Client: A tryptophan flanked by two histidines stands out at this site on the target, an MmcQ/YjbR family DNA-binding protein from Bacteroidales. What suits it?

Target: MVIFTESLNIEEVRDYCLAKPFVTEDMPFGDGYVTFRIAGKIFCCLPLARGRIVQLKWNPDEFDDVVETYSYVCQAWHWHKRHMIQFDFDESPIPDSVVQMLIDRSYQYVKGRLTKRQKAELGL

Starting nanobody: QVQLQESGGGLVQAGGSLRLSCAASGRTFSISVMGWFRQAPGKEREFVATIYFSNGRIYYTDSVKGRFTISRDNAKNTVYLQMNSLKPDDTAVYYCAASDSPYVDYNDRIDYDYWGQGTQVTVSS

Structure prediction before any mutation:
Amino acid sequence: MVIFTESLNIEEVRDYCLAKPFVTEDMPFGDGYVTFRIAGKIFCCLPLARGRIVQLKWNPDEFDDVVETYSYVCQAWHWHKRHMIQFDFDESPIPDSVVQMLIDRSYQYVKGRLTKRQKAELGL
Amino acid sequence: QVQLQESGGGLVQAGGSLRLSCAASGRTFSISVMGWFRQAPGKEREFVATIYFSNGRIYYTDSVKGRFTISRDNAKNTVYLQMNSLKPDDTAVYYCAASDSPYVDYNDRIDYDYWGQGTQVTVSS
């Protein structure tokens, strides 16, 4: 089946993450799980073997707000507690601007938790 | 409920060695990841070494690579950190950490569920 994609798909999410400053990509858990790190800390995970899912590191103080605001956002599978959210493109269409905003907030949250030494090393 | 207890800290001269132990007790059958963090005075707690039980992968922070070795005794629910060629910069409180989930960023302390109280390591010049 040929799928004519909307504005953002999993490959575009990957590209969006990689375009951000100081981002690296690896697979620390095994095949099909791609992670994106800012200065060595994960902000986004794509469990490609499990479907079209995006998982994002999240400020636990803001967890209730985001899941109440966006019906397609929930606690991420397998990750502990309220530290990760996820959304699934196969369950709901999601506006491009919301996808980008969620990724941006995750990136900024993790960037803000870098140590003073790490921030200095990166000129932050 | 899991409890972690570190031991093996102390005072040692630069170039010396120490072996830290972390004994896990309680409902330990579910532990999937164990690791070590350290916190120097006035600084933030930082990653040192982690071992994933599920796939055997081991990760070290760059400054300890080649000098520190993390290892596991599965029969005793104990993880060790062998610290060789110690430097004054290694002075810190060392904390054992563990998680029930194998989906843990080894670099990120918020992903770990259980923490020990820490053991002081002091390296004199």

Consultant: Every structure and outcome here is a computed prediction, with no experiment to confirm it. The nanobody's CDR3 loop spans an aromatic patch around that tryptophan, target Trp79, and a basic patch including target Arg37, Lys57 and Arg113. Numbering is sequential along each chain. Each candidate is built on and compared with the template, the best nanobody so far.

Client: What about R57E with D100L? In CDR2, Arg57 hydrogen-bonds to the backbone of target Met27, while CDR3's Asp100 grazes target His80.

Consultant: Predicted affinity decreases. Glu57 only brushes target Pro28, and Leu100 finds no lasting partner. Glutamate cannot donate arginine's hydrogen bond, which may contribute, though either edit could be responsible.

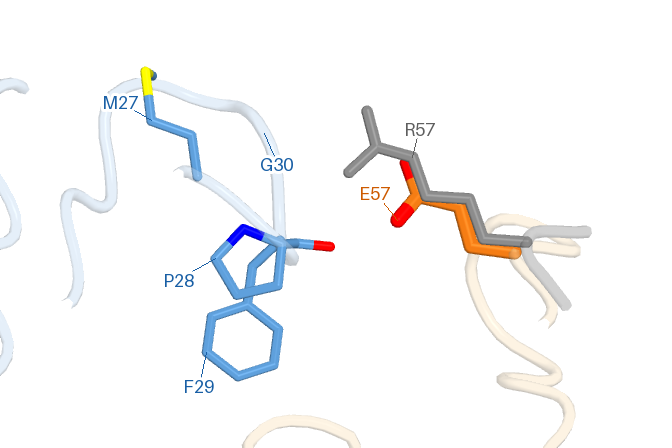
R57E beside target Met27 and Pro28, with the old side chain gray, the new one orange and target residues blue. In every panel, a dashed line is a polar contact in that particular model; some don't hold up in repeat predictions, and the text doesn't count them.

Client: And D100E, Y103R and D111P, all in CDR3? Asp100 skims target His80. Tyr103 nestles against target Phe29, Tyr33, His78 and Trp79 and hydrogen-bonds to Arg50, while Asp111 forms a salt bridge with target Lys57.

Consultant: Predicted affinity decreases sharply. Arg103 keeps the aromatic neighbours and pairs with target Asp31, but sits near the like charge of target Arg50. Pro111 touches target His80 with the salt bridge gone, and Glu100 has no stable contact. Repulsion and the lost bridge are plausible costs.

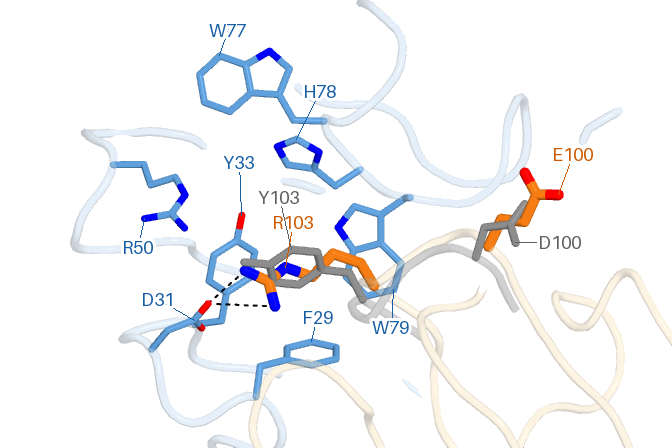
Y103R and D100E, with target Phe29, Asp31, Arg50 and Trp79.

Client: What does D113Q do alone? CDR3's Asp113 hydrogen-bonds to target His80.

Consultant: Predicted affinity is essentially unchanged, so the template stays. Gln113 rests against His80, and the backbone of binder Ile110 switches its hydrogen bond from target His83 to His80. The negative charge seems dispensable here.

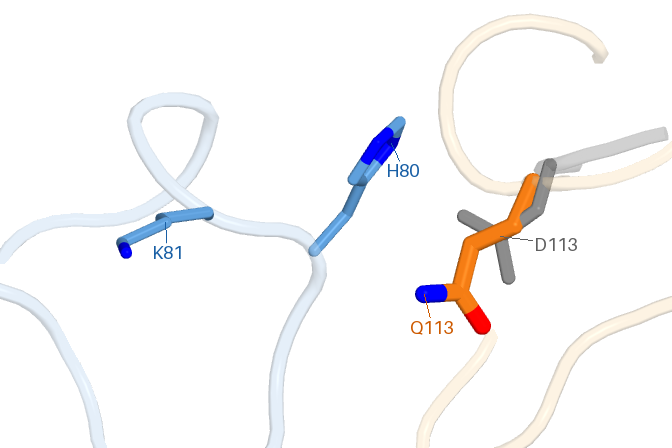
D113Q beside target His80 and Lys81.

Client: How about S101L, Y103I and D108W in CDR3? Ser101 hydrogen-bonds to the backbone of target His78, Tyr103 occupies the aromatic patch, and Asp108 lies against target Lys41 while bridging to Lys57 and Arg113.

Consultant: There is a large decrease in predicted affinity, and no reliable pose emerges. Losing a ring, a hydrogen bond and salt bridges together probably weakens the hold on both patches.

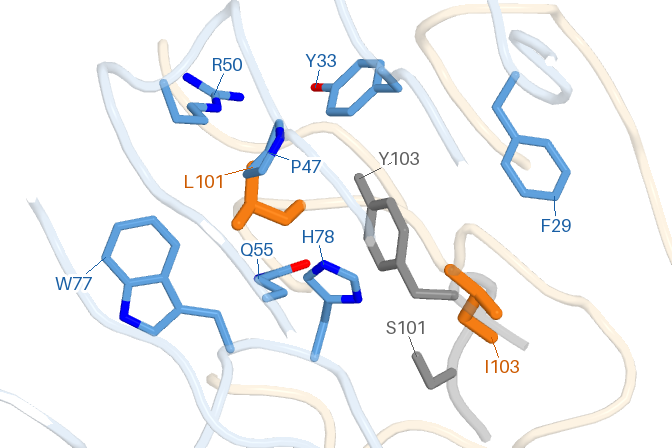
Y103I and S101L, with target Phe29, Tyr33 and His78.

Client: Suppose V104A accompanies D113Q? CDR3's Val104 lightly touches target Phe29 and Trp79, and Asp113 has its bond to target His80.

Consultant: Predicted affinity increases, and both edits enter the template. Ala104 just reaches Phe29, Gln113 lies against His80 and hydrogen-bonds to it, and binder Ser101 now meets Trp79. Since D113Q alone is neutral, V104A appears to make the difference, perhaps because a smaller side chain lets the loop settle closer.

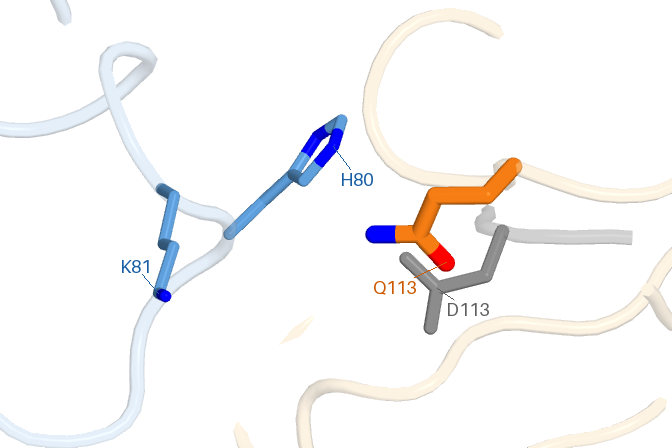
D113Q near target His80 and Lys81.

Client: What happens with D105L and D108G? CDR3's Asp105 forms a salt bridge with target Arg37, touches target Ile42 and hydrogen-bonds to its backbone. Asp108 pairs with target Lys57 and Arg113.

Consultant: Predicted affinity decreases steeply, and the nanobody cannot be placed with confidence. Neither replacement carries a charge, so the basic patch presumably loses its main partners.

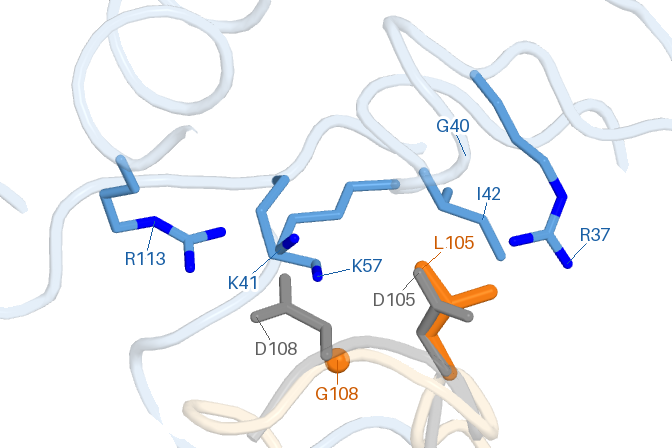
D105L and D108G laid onto the earlier pose, with target Arg37, Ile42, Lys57 and Arg113.

Client: And F53L, S101K and R109P? Phe53 in CDR2 and Arg109 in CDR3 have no persistent contacts. Ser101 now touches target Trp79 and bonds to the backbone of target His80.

Consultant: This candidate increases predicted affinity and becomes the template. Lys101 lies along target His78 and Trp79, Pro109 grazes target Lys41, and Leu53 stays unengaged. Binder Tyr103 gains a backbone hydrogen bond with His78, and binder Tyr106 reaches target Pro28. Lysine's long carbon chain may suit the rings, and proline may stiffen the loop, but no edit can take sole credit.

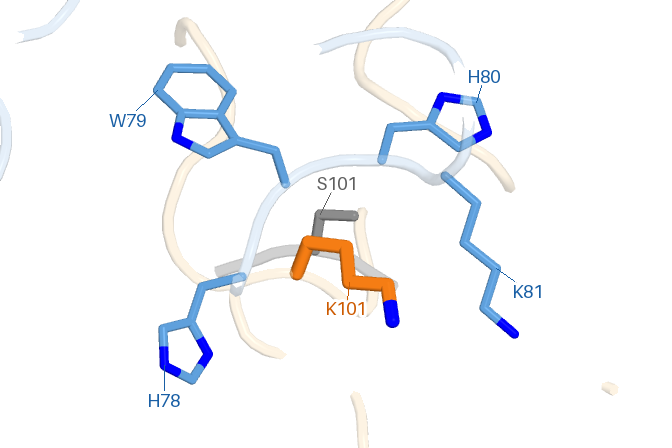
S101K beside target His78, Trp79 and His80.

Client: What of A104W with D105G? Ala104 skims target Phe29 and Trp79, while Asp105 holds target Arg37 and Ile42.

Consultant: A large decrease in predicted affinity follows, without a trustworthy pose. Tryptophan may crowd the aromatic patch, and glycine cannot form the salt bridge; either could explain it.

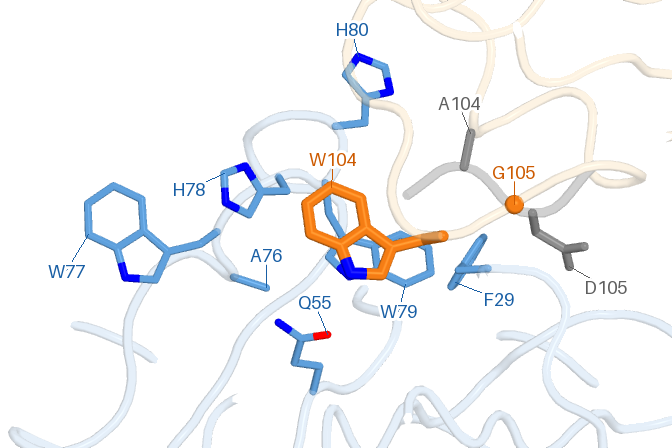
A104W and D105G laid onto the earlier pose, with target Phe29, His78 and Trp79.

Client: How do R57N, K101S and P102G fare? Arg57 now only brushes the target loop from Met27 to Gly30. In CDR3, Lys101 contacts target His78 and Trp79, and Pro102 also leans on His78.

Consultant: They decrease predicted affinity. Asn57, Ser101 and Gly102 hydrogen-bond to the target backbone at Pro28, His80 and His78 respectively, and serine still touches Trp79. Those bonds may not repay the lost packing on His78 and glycine's extra flexibility.

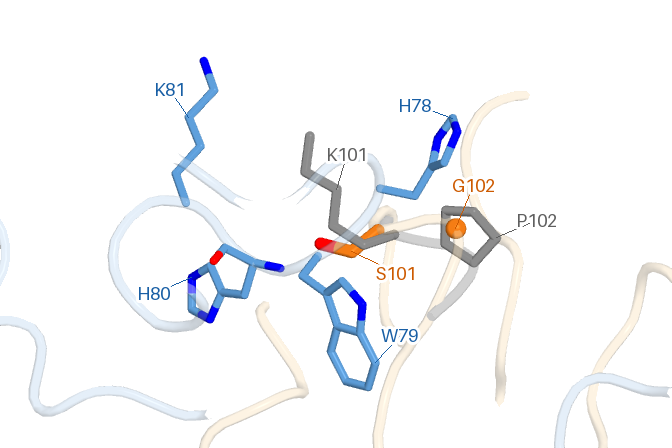
K101S and P102G beside target His78, Trp79 and His80.

Client: What about Y106G alone? This CDR3 tyrosine rests against target Pro28 and Arg37.

Consultant: Predicted affinity increases, and Gly106 joins the template. It makes no lasting contact itself, but CDR2 engages differently: binder Tyr52 meets Pro28, while binder Asn55 and Arg57 hydrogen-bond to the backbones of target Pro28 and Met27. Some contacts go, including binder Tyr59's bond to Pro28. Removing the ring probably gives CDR2 room to approach.

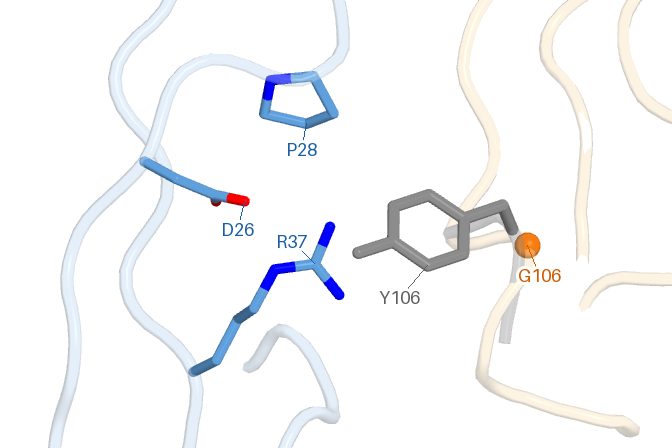
Y106G beside target Asp26, Pro28 and Arg37.

Client: And D105V with D111Y? These aspartates pair with target Arg37 and Lys57 respectively.

Consultant: Predicted affinity decreases greatly, leaving the pose uncertain. Valine is close to aspartate in size, but both replacements are neutral, so lost charge pairing is the likely cause.

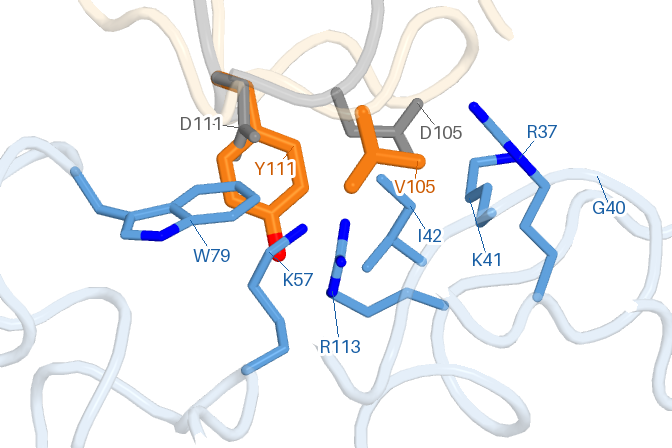
D105V and D111Y laid onto the earlier pose, with target Arg37, Ile42 and Lys57.

Client: What do Y52W and Y103I do? CDR2's Tyr52 sits against target Pro28 and Phe29. Tyr103 fills the aromatic patch, hydrogen-bonding to target Tyr33 and, backbone to backbone, His78.

Consultant: The pair sharply decreases predicted affinity, and no dependable pose remains. Branched isoleucine probably cannot match a flat ring among aromatic neighbours, though tryptophan's bulk may also interfere.

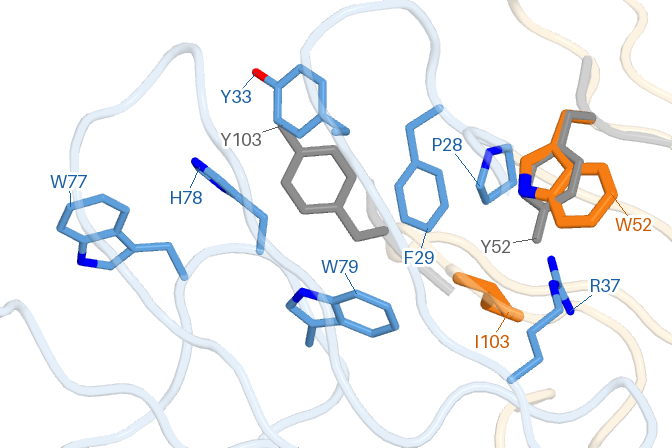
Y103I and Y52W laid onto the earlier pose, with target Pro28, Phe29, Tyr33 and Trp79.

Client: How about K101D and N107Q? Lys101 now lies against target Trp79 and His80, and CDR3's Asn107 hydrogen-bonds to the backbone of target Gly40.

Consultant: Here predicted affinity decreases. Asp101 hardly reaches the rings, Gln107 touches Gly40 without the bond, and CDR2 loses some packing. The first side chain may be poorly suited to covering rings, and the second too long to align its amide.

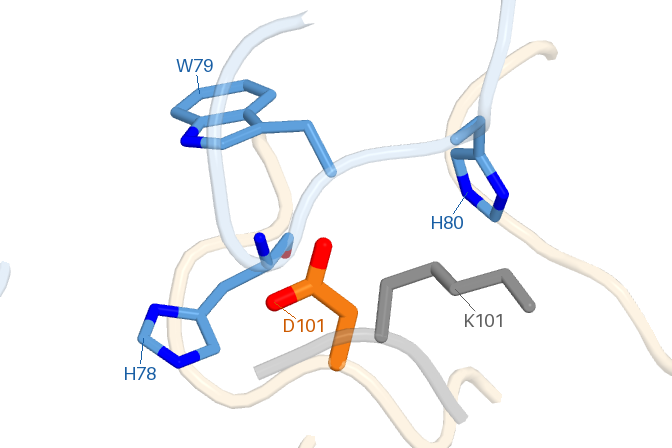
K101D beside target His78, Trp79 and His80.

Client: Suppose Y59L, Y103F and D105G come together? CDR2's Tyr59 contacts target Asp26, Pro28 and Arg37, hydrogen-bonding to Asp26. Tyr103 sits among the target's rings, and Asp105 holds target Arg37 and Ile42.

Consultant: The decrease in predicted affinity is large. Phe103 keeps the ring contacts and backbone bond but loses the bond to target Tyr33. Leu59 merely grazes Arg37, and Gly105 offers that arginine only a backbone hydrogen bond. The missing salt bridge is a likely contributor, although the edits cannot be separated.

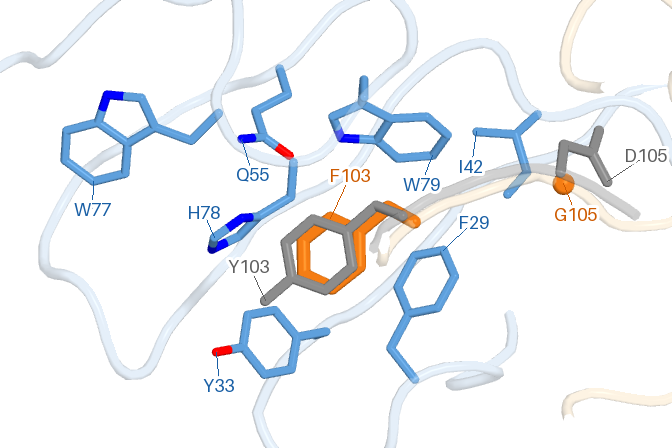
Y103F and D105G, with target Phe29, Tyr33, Ile42 and Trp79.

Client: And Y59D with P102T? Tyr59 spans target Asp26, Pro28 and Arg37, while Pro102 leans on target His78.

Consultant: Predicted affinity holds about level, and the template is kept. Asp59 scarcely touches Arg37, but Thr102 retains the His78 contact and adds a backbone bond. Binder Arg57 pairs with Asp26, though near the positive Arg37. Gains and losses may cancel.

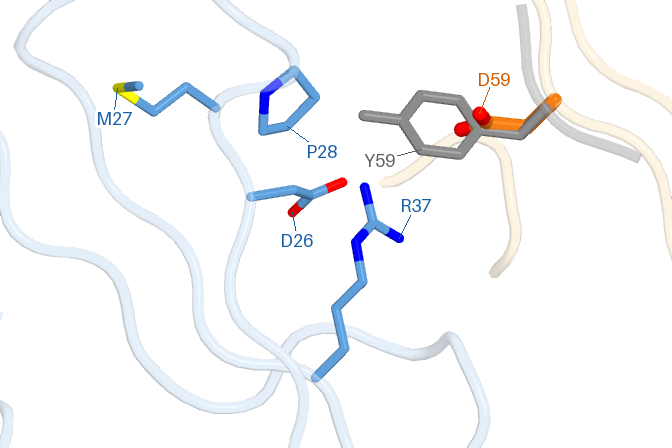
Y59D beside target Asp26, Pro28 and Arg37.

Client: What about D105N and I110L? Asp105 engages target Arg37 and Ile42, and CDR3's Ile110 rests on target His83.

Consultant: Predicted affinity decreases markedly, with no convincing pose. Asparagine keeps aspartate's shape without its charge, which suggests that the charge matters, though leucine's different branching could contribute.

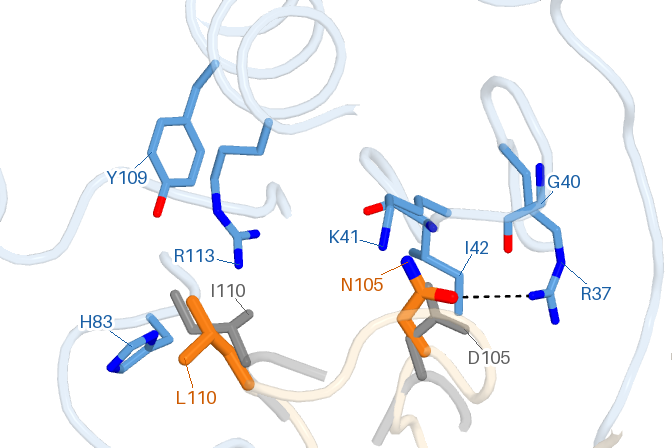
D105N and I110L laid onto the earlier pose, with target Arg37, Ile42 and His83.

Client: Which design is best overall?

Consultant: The template carrying F53L, S101K, V104A, Y106G, R109P and D113Q. Its predicted affinity is far above the starting nanobody's, and its interface is modelled with confidence.

Final nanobody: QVQLQESGGGLVQAGGSLRLSCAASGRTFSISVMGWFRQAPGKEREFVATIYLSNGRIYYTDSVKGRFTISRDNAKNTVYLQMNSLKPDDTAVYYCAASDKPYADGNDPIDYQYWGQGTQVTVSS

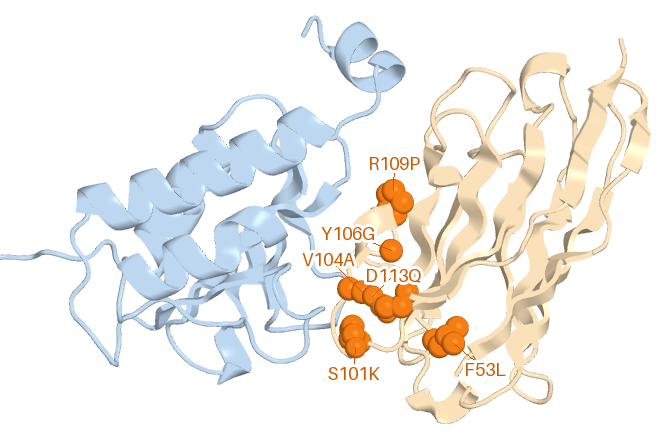
The whole final complex, with the target pale blue, the binder pale orange and side chains that differ from the start as orange spheres.

Client: So what does this target want from a binder?

Consultant: The predictions favor an aromatic ring at binder position 103, among target Phe29, Tyr33, His78 and Trp79. They also favor acids facing the basic patch: binder Asp105 for target Arg37, Asp108 for target Lys57 and Arg113, and Asp111 for Lys57. Every candidate replacing one of these four has much lower predicted affinity, although each carries other edits too.

Around that core, they favor small side chains at binder positions 104 and 106, apparently letting CDR3 settle and CDR2 reach the target loop around Pro28. More tentatively, they favor binder Lys101 along target Trp79, with Arg57 and Asn107 hydrogen-bonding to the target backbone. Binder position 113 accepts aspartate or glutamine. What they disfavor is neutralizing the core aspartates, removing the ring at 103, or placing bulk on either side of Asp105.